Fitting a minibinder to the bS18 alanine N-acetyltransferase

A surface that mixes nonpolar side chains, charged groups and an exposed strand edge asks a binder to cover the oily patches while giving partners to the polar atoms it buries. Here that surface belongs to the [ribosomal protein bS18]-alanine N-acetyltransferase of Pseudomonadota, and the binder has 63 residues. Nothing here is measured: all structures and outcomes are computed predictions.

Target sequence: MLPADLDEVLALEQSVYPHPWSRGNFSDSLAVGYHAWVLRDQGALAGYFLLMGAPDEAHLLNVSVAAARQGQGLGRYLLDKVAACARGLAAQSLLLEVRPSNERARAIYQRYGFVEIGRRKAYYPAHNGQREDAIVMRVVL

Starting binder: MYAFRALFEDGGEYYILMAKIKDREEYYRYKELIKKAIKRFTSIEDLMDYLRENGLEVYANKL

A model of the two together, with the target as the first chain:
Amino acid sequence: MLPADLDEVLALEQSVYPHPWSRGNFSDSLAVGYHAWVLRDQGALAGYFLLMGAPDEAHLLNVSVAAARQGQGLGRYLLDKVAACARGLAAQSLLLEVRPSNERARAIYQRYGFVEIGRRKAYYPAHNGQREDAIVMRVVL
Amino acid sequence: MYAFRALFEDGGEYYILMAKIKDREEYYRYKELIKKAIKRFTSIEDLMDYLRENGLEVYANKL
């Protein structure tokens, strides 16, 4: 992912999430040195991910598939690329956070081998000024 | 290069604090510094200033 990709990445992010990341969040993620990748199909942006390296582990911060491309196995494909990137960082495990209400993503992560290891109370913004917990999930690499 | 990420609350608003970390030894040292600083400060701006004065490259984004 390069700065020149951000217009397309933001459009995709805004099209698939009720609470999308800001442009600032993506640009600061690149500046701080997150591992950020785009998936293109014949030049069209099909998805992306952002991965943070830490000692002995990696954190999947965002993984997204274009709405028109969902249900085609690209979620699994991207998770395979995330896991390969994390192994390249010598990570022994991969962690993520997901909204309990995001049932589709939770099912994908569970089928991939992620297990719930904890929760963070009131982590995410939600509808009408409410907040939603985060489920913390982990897979061994 | 490593990065560190933490949640910070400023008056009912939530921020993701991000810090760029050079190596494994700095990661554990700065992780403890950031954890203690989060408990001491109530303003995201004051927290960011403190961490920058301690030599961290830091960013904050509102949730």
């Amino acid at each position: 992912m390069l700065p020149a990709d951000l217009d397309e990445v933001l459009a995709l992010e805004q099209s698939v999430y009720p609470h999308p990341w800001s442009r600032g969040n993506f640009s600061d993620s690149l500046a701080v040195g997150y591992h950020a990748w785009v998936l293109r199909d014949q030049g069209a942006l099909a998805g992306y991910f952002l991965l943070m390296g830490a000692p002995d582990e990696a954190h999947l911060l965002n993984v997204s598939v274009a709405a028109a491309r969902q249900g085609q196995g690209l979620g699994r494909y991207l998770l395979d690329k995330v896991a390969a990137c994390a192994r390249g960082l010598a990570a022994q495990s991969l962690l993520l956070e997901v909204r309990p209400s995001n049932e589709r993503a939770r099912a994908i992560y569970q089928r991939y081998g992620f297990v719930e290891i904890g929760r963070r109370k009131a982590y995410y913004p939600a509808h009408n000024g409410q907040r939603e917990d985060a489920i913390v999930m982990r897979v061994v690499l | 290069m490593y990065a560190f990420r933490a949640l910070f609350e400023d008056g009912g608003e939530y921020y993701i604090l991000m810090a760029k970390i050079k190596d494994r030894e700095e990661y554990y040292r700065y992780k403890e510094l950031i954890k203690k600083a989060i408990k001491r400060f109530t303003s995201i701006e004051d927290l960011m200033d403190y961490l920058r004065e301690n030599g961290l490259e830091v960013y904050a984004n509102k949730l």

The binder's first strand meets the target through a backbone hydrogen bond from its A3 to target G53, with two more strands and a helix adding side-chain contacts. Each variant is compared with the reference, the best design so far, which is initially the starting binder.

The first substitution is Y to D at position 14, where the tyrosine on the binder's second strand rests against target R131. Predicted binding is essentially unchanged, and the tyrosine stays. The aspartate forms a salt bridge with R131, perhaps compensating for the lost ring, while other contacts rearrange.

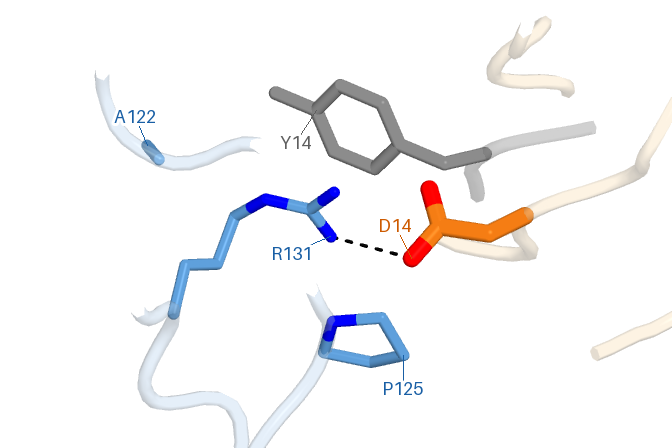
Y to D at position 14, with the old side chain gray, the new one orange, and target A122, P125 and R131 blue. These views use one predicted model apiece and draw its polar contacts as dashes; the text follows the consensus of the predictions, so the two can differ.

On the same strand, I to E at position 16 replaces a side chain that leans on target Y123. This leaves predicted binding about the same, so the reference stands. The glutamate hydrogen-bonds to Y123, apparently an even trade for nonpolar contact.

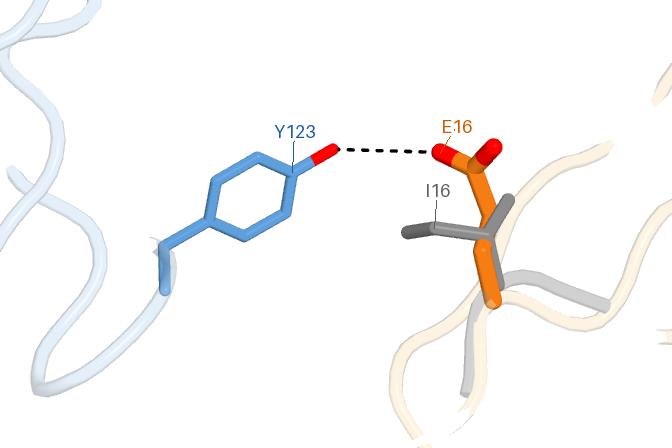
I to E at position 16, beside target Y123.

A to R at position 19 enlarges a residue that only grazes target V32. Predicted binding is reduced, and the substitution is dropped. The variant cannot be placed reliably on the target; a long, charged side chain may be hard to accommodate near the nonpolar valine.

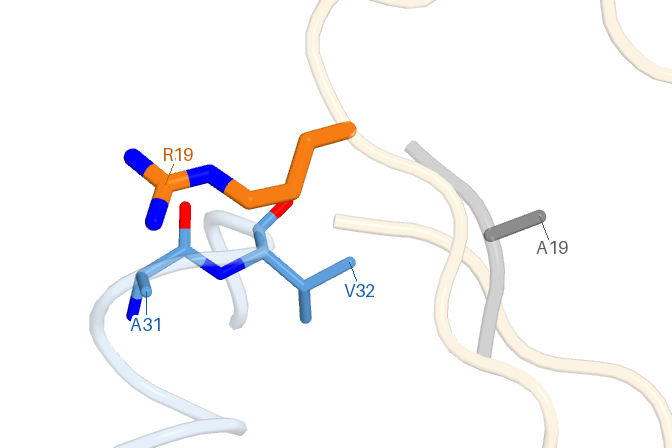
A to R at position 19, overlaid on the reference pose near target A31 and V32.

M to Q at position 1 alters a terminal residue with no persistent target contact. Predicted binding is improved, and this variant becomes the reference. The glutamine finds no steady partner either, although binder M18 gains contact with target D28 and binder I16 leaves target Y123. A polar residue may suit an exposed end, but the contacts give no clear explanation.

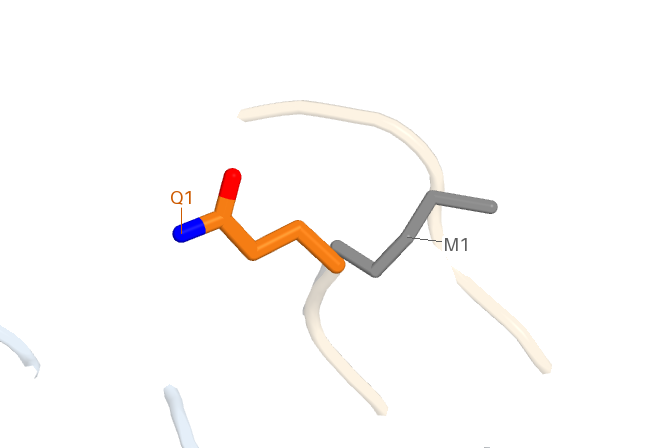
M to Q at position 1, with no target residue close enough to draw.

In the first strand, R to F at position 5 replaces an arginine lying against target Y34, M52 and L61. Predicted binding is sharply reduced, so the arginine remains. No dependable binding geometry emerges. Although these neighbours are largely nonpolar, a rigid ring probably cannot stand in for a flexible chain with a polar tip.

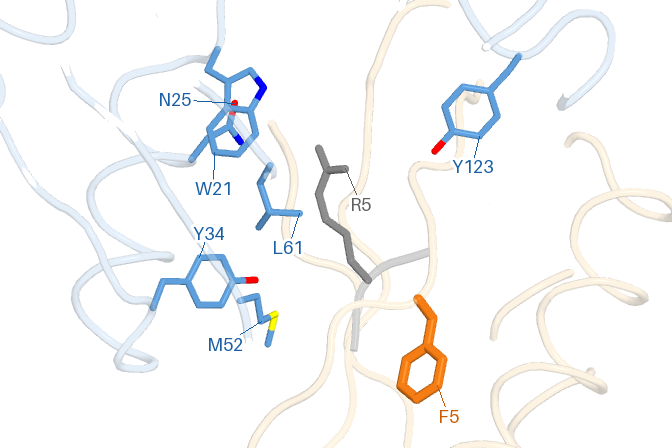
R to F at position 5, among target W21, N25, Y34, M52, L61 and Y123.

Binder Y2 covers target G53, A54 and P55, and Y to W at position 2 gives it a larger ring. The result is reduced predicted binding, and the variant is set aside. Tryptophan touches the same residues, but binder A3 loses its backbone hydrogen bond, and binder R24 loses both target P55 and its salt bridge to target D56. The added bulk seems to disturb the surrounding fit.

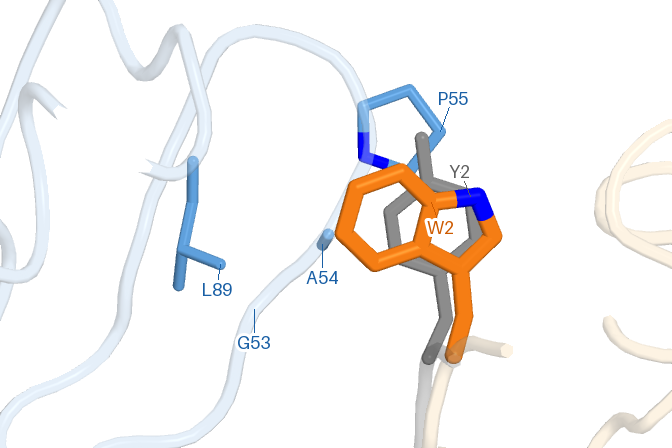
Y to W at position 2, with target G53, A54, P55 and L89.

Y to V at position 2 puts a small, branched residue in place of the ring covering that same stretch. Predicted binding is greatly reduced, and tyrosine is retained. The binder's placement becomes uncertain. If valine covers too little and tryptophan crowds its neighbours, this position has a narrow size preference.

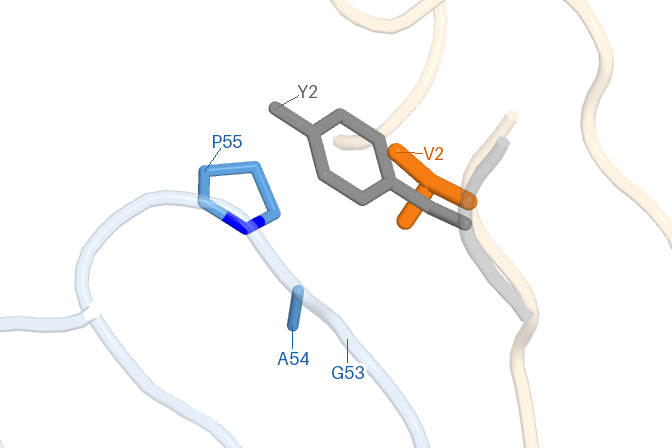
Y to V at position 2, with target G53, A54 and P55.

Y to I at position 14 exchanges the ring against target R131 for an aliphatic group. With predicted binding effectively unchanged, the reference stays. Isoleucine also rests on R131, which suggests, together with the aspartate variant, that this position accepts varied chemistry.

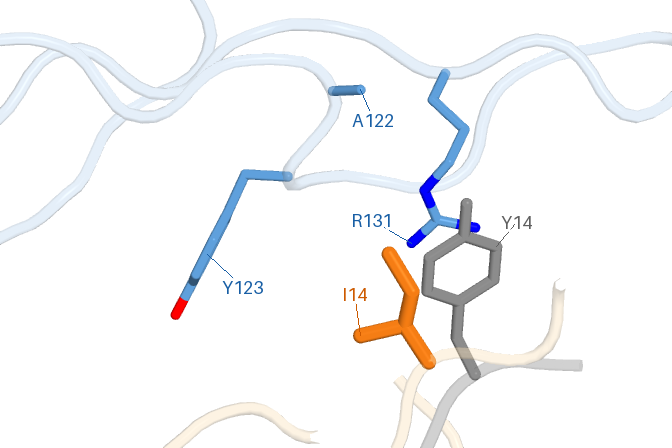
Y to I at position 14, near target A122, Y123 and R131.

At the binder's C-terminus, L to N at position 63 replaces a leucine that just brushes target P125 and R131. Predicted binding improves, and N63 joins Q1 in the reference. The new residue hydrogen-bonds to target R131 through its backbone, so the side chain may help indirectly, by letting the terminus settle or by reducing exposed nonpolar surface.

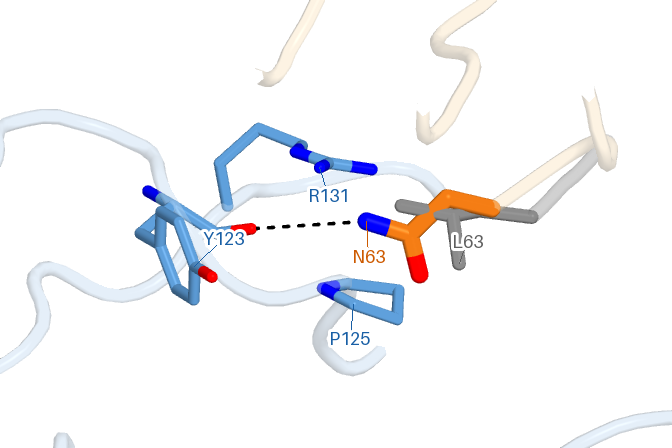
L to N at position 63, near target Y123, P125 and R131.

K to E at position 20 reverses the charge of a second-strand residue lying on target V32. A large reduction in predicted binding follows, and lysine is kept. Glutamate still touches V32, while binder Y2 loses target G53. Such modest changes suggest an electrostatic cause, possibly repulsion from D28 on the same target helix.

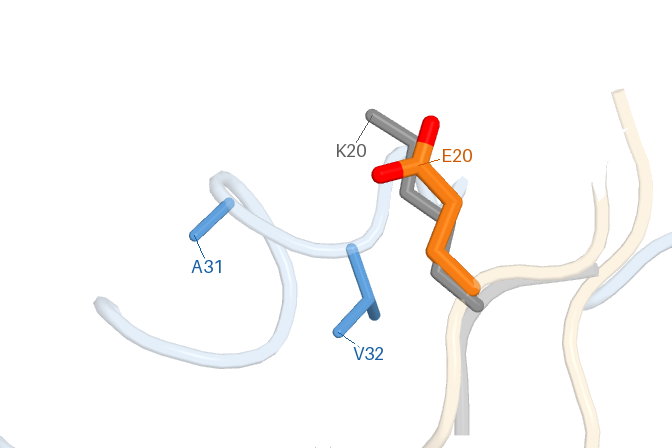
K to E at position 20, beside target A31 and V32.

In the binder's first helix, Y to F at position 28 removes the hydroxyl from a ring touching target P55. Predicted binding holds about level, and the substitution is not carried forward. Phenylalanine keeps the proline contact, implying that the hydroxyl contributes little.

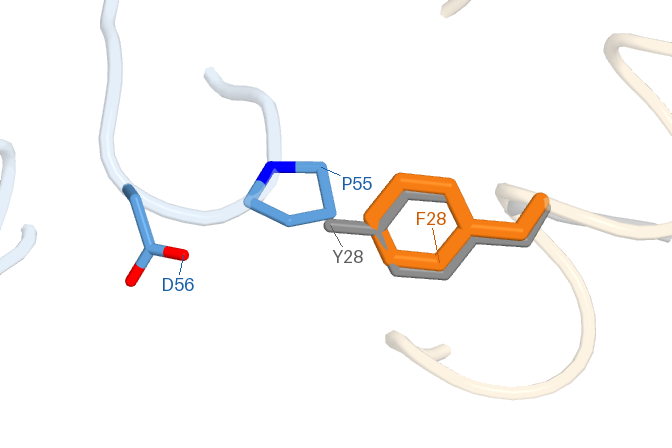
Y to F at position 28, beside target P55 and D56.

R to K at position 5 preserves the charge of a residue that now contacts target M52 and L61. Predicted binding is reduced, leaving arginine in place. Lysine keeps L61 and adds a salt bridge to target E97 and a hydrogen bond to target Y123, but gives up M52. Binder M18 also loses target V32, and binder N61 its hydrogen bond to the target N25 backbone. The new polar bonds apparently fail to replace the fit that arginine's longer, broader side chain provides.

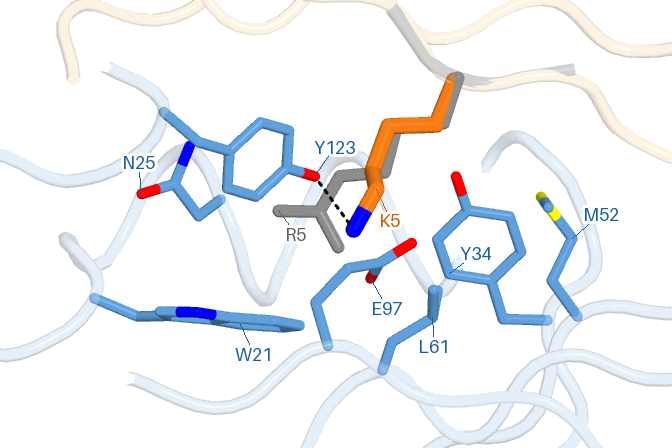
R to K at position 5, with target M52, L61, E97 and Y123 among the residues drawn.

R to F at position 5 is now made in the reference carrying N63, removing the arginine from target M52 and L61. Predicted binding is again strongly reduced, and the variant is discarded. Its placement is unreliable, and the results at this position point to a need for arginine's shape as well as its polarity.

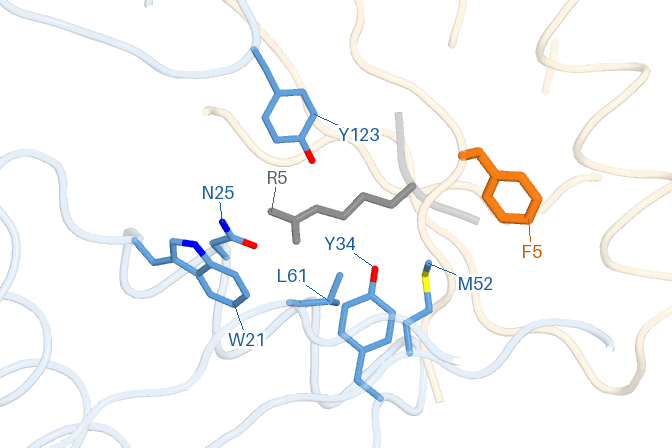
R to F at position 5, overlaid on the reference pose near target Y34, M52 and L61.

R to E at position 40 reverses a charge in the first helix, where the arginine has no lasting contact with the target. This improves predicted binding, and E40 enters the reference. The glutamate has no steady target partner either, so contacts do not explain the gain; a better charge balance within the binder is one possibility.

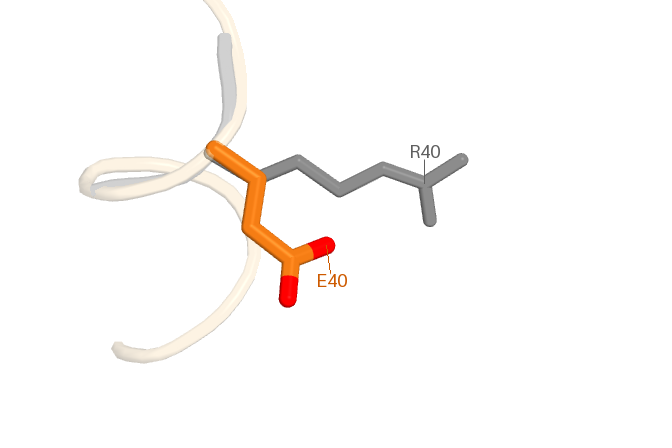
R to E at position 40, with no target residue close enough to draw.

With binder E40 present, K to E at position 20 again replaces the lysine against target V32. Predicted binding is greatly reduced, and the reference is retained. The V32 contact survives, but binder Y2 loses target G53 and binder N63 loses a hydrogen bond to target R131. Seeing the penalty in both backgrounds supports the idea that negative charge is unwelcome here.

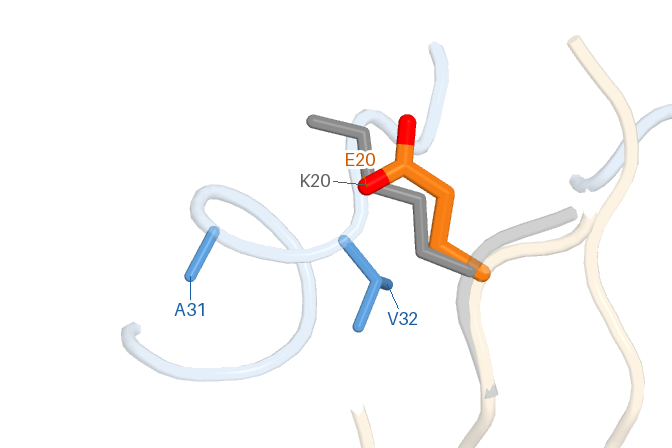
K to E at position 20, with target A31 and V32.

A to V at position 19 adds branching to the alanine that lightly touches target V32. Predicted binding is improved, making this variant the reference. Valine itself still only skims V32, but binder Q1 now contacts target G33 and forms a backbone hydrogen bond to target H35. Binder K20 gains a hydrogen bond to the target A31 backbone, while binder Y27 loses target A54. Compact and strand-favoring, valine may steady the sheet in a way that arginine does not.

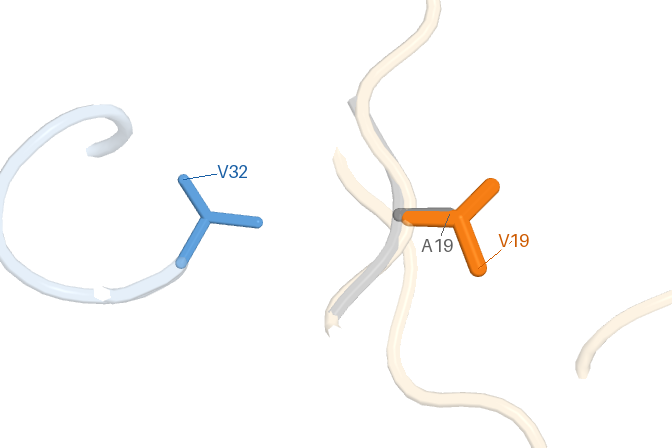
A to V at position 19, beside target V32.

The best design overall carries Q1, V19, E40 and N63. Its predicted binding is greatly improved over the start, and its interface is modelled with confidence.

Final binder: QYAFRALFEDGGEYYILMVKIKDREEYYRYKELIKKAIKEFTSIEDLMDYLRENGLEVYANKN

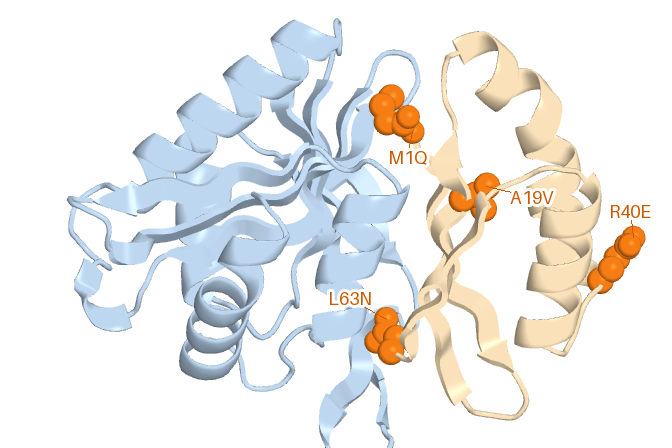
The final complex, with the target pale blue, the binder pale orange and side chains that differ from the start as orange spheres.

The predictions favor a binder whose A3 pairs with the backbone of target G53, supported by a tyrosine-sized ring at position 2 and an arginine at position 5 that lies across target M52 and L61 and hydrogen-bonds to target Y34. Near target V32, they favor lysine at position 20 and a compact, branched valine at 19. Binder M18, Y59 and N61 also meet that target helix, and binder R24 pairs with target D56, though no variant tests these positions.

Polar amides are preferred at both binder termini, as is glutamate at position 40, while positions 14, 16 and 28 tolerate the alternatives tried. The choices to avoid for predicted binding are tryptophan or valine at position 2, phenylalanine or lysine at 5, arginine at 19 and glutamate at 20.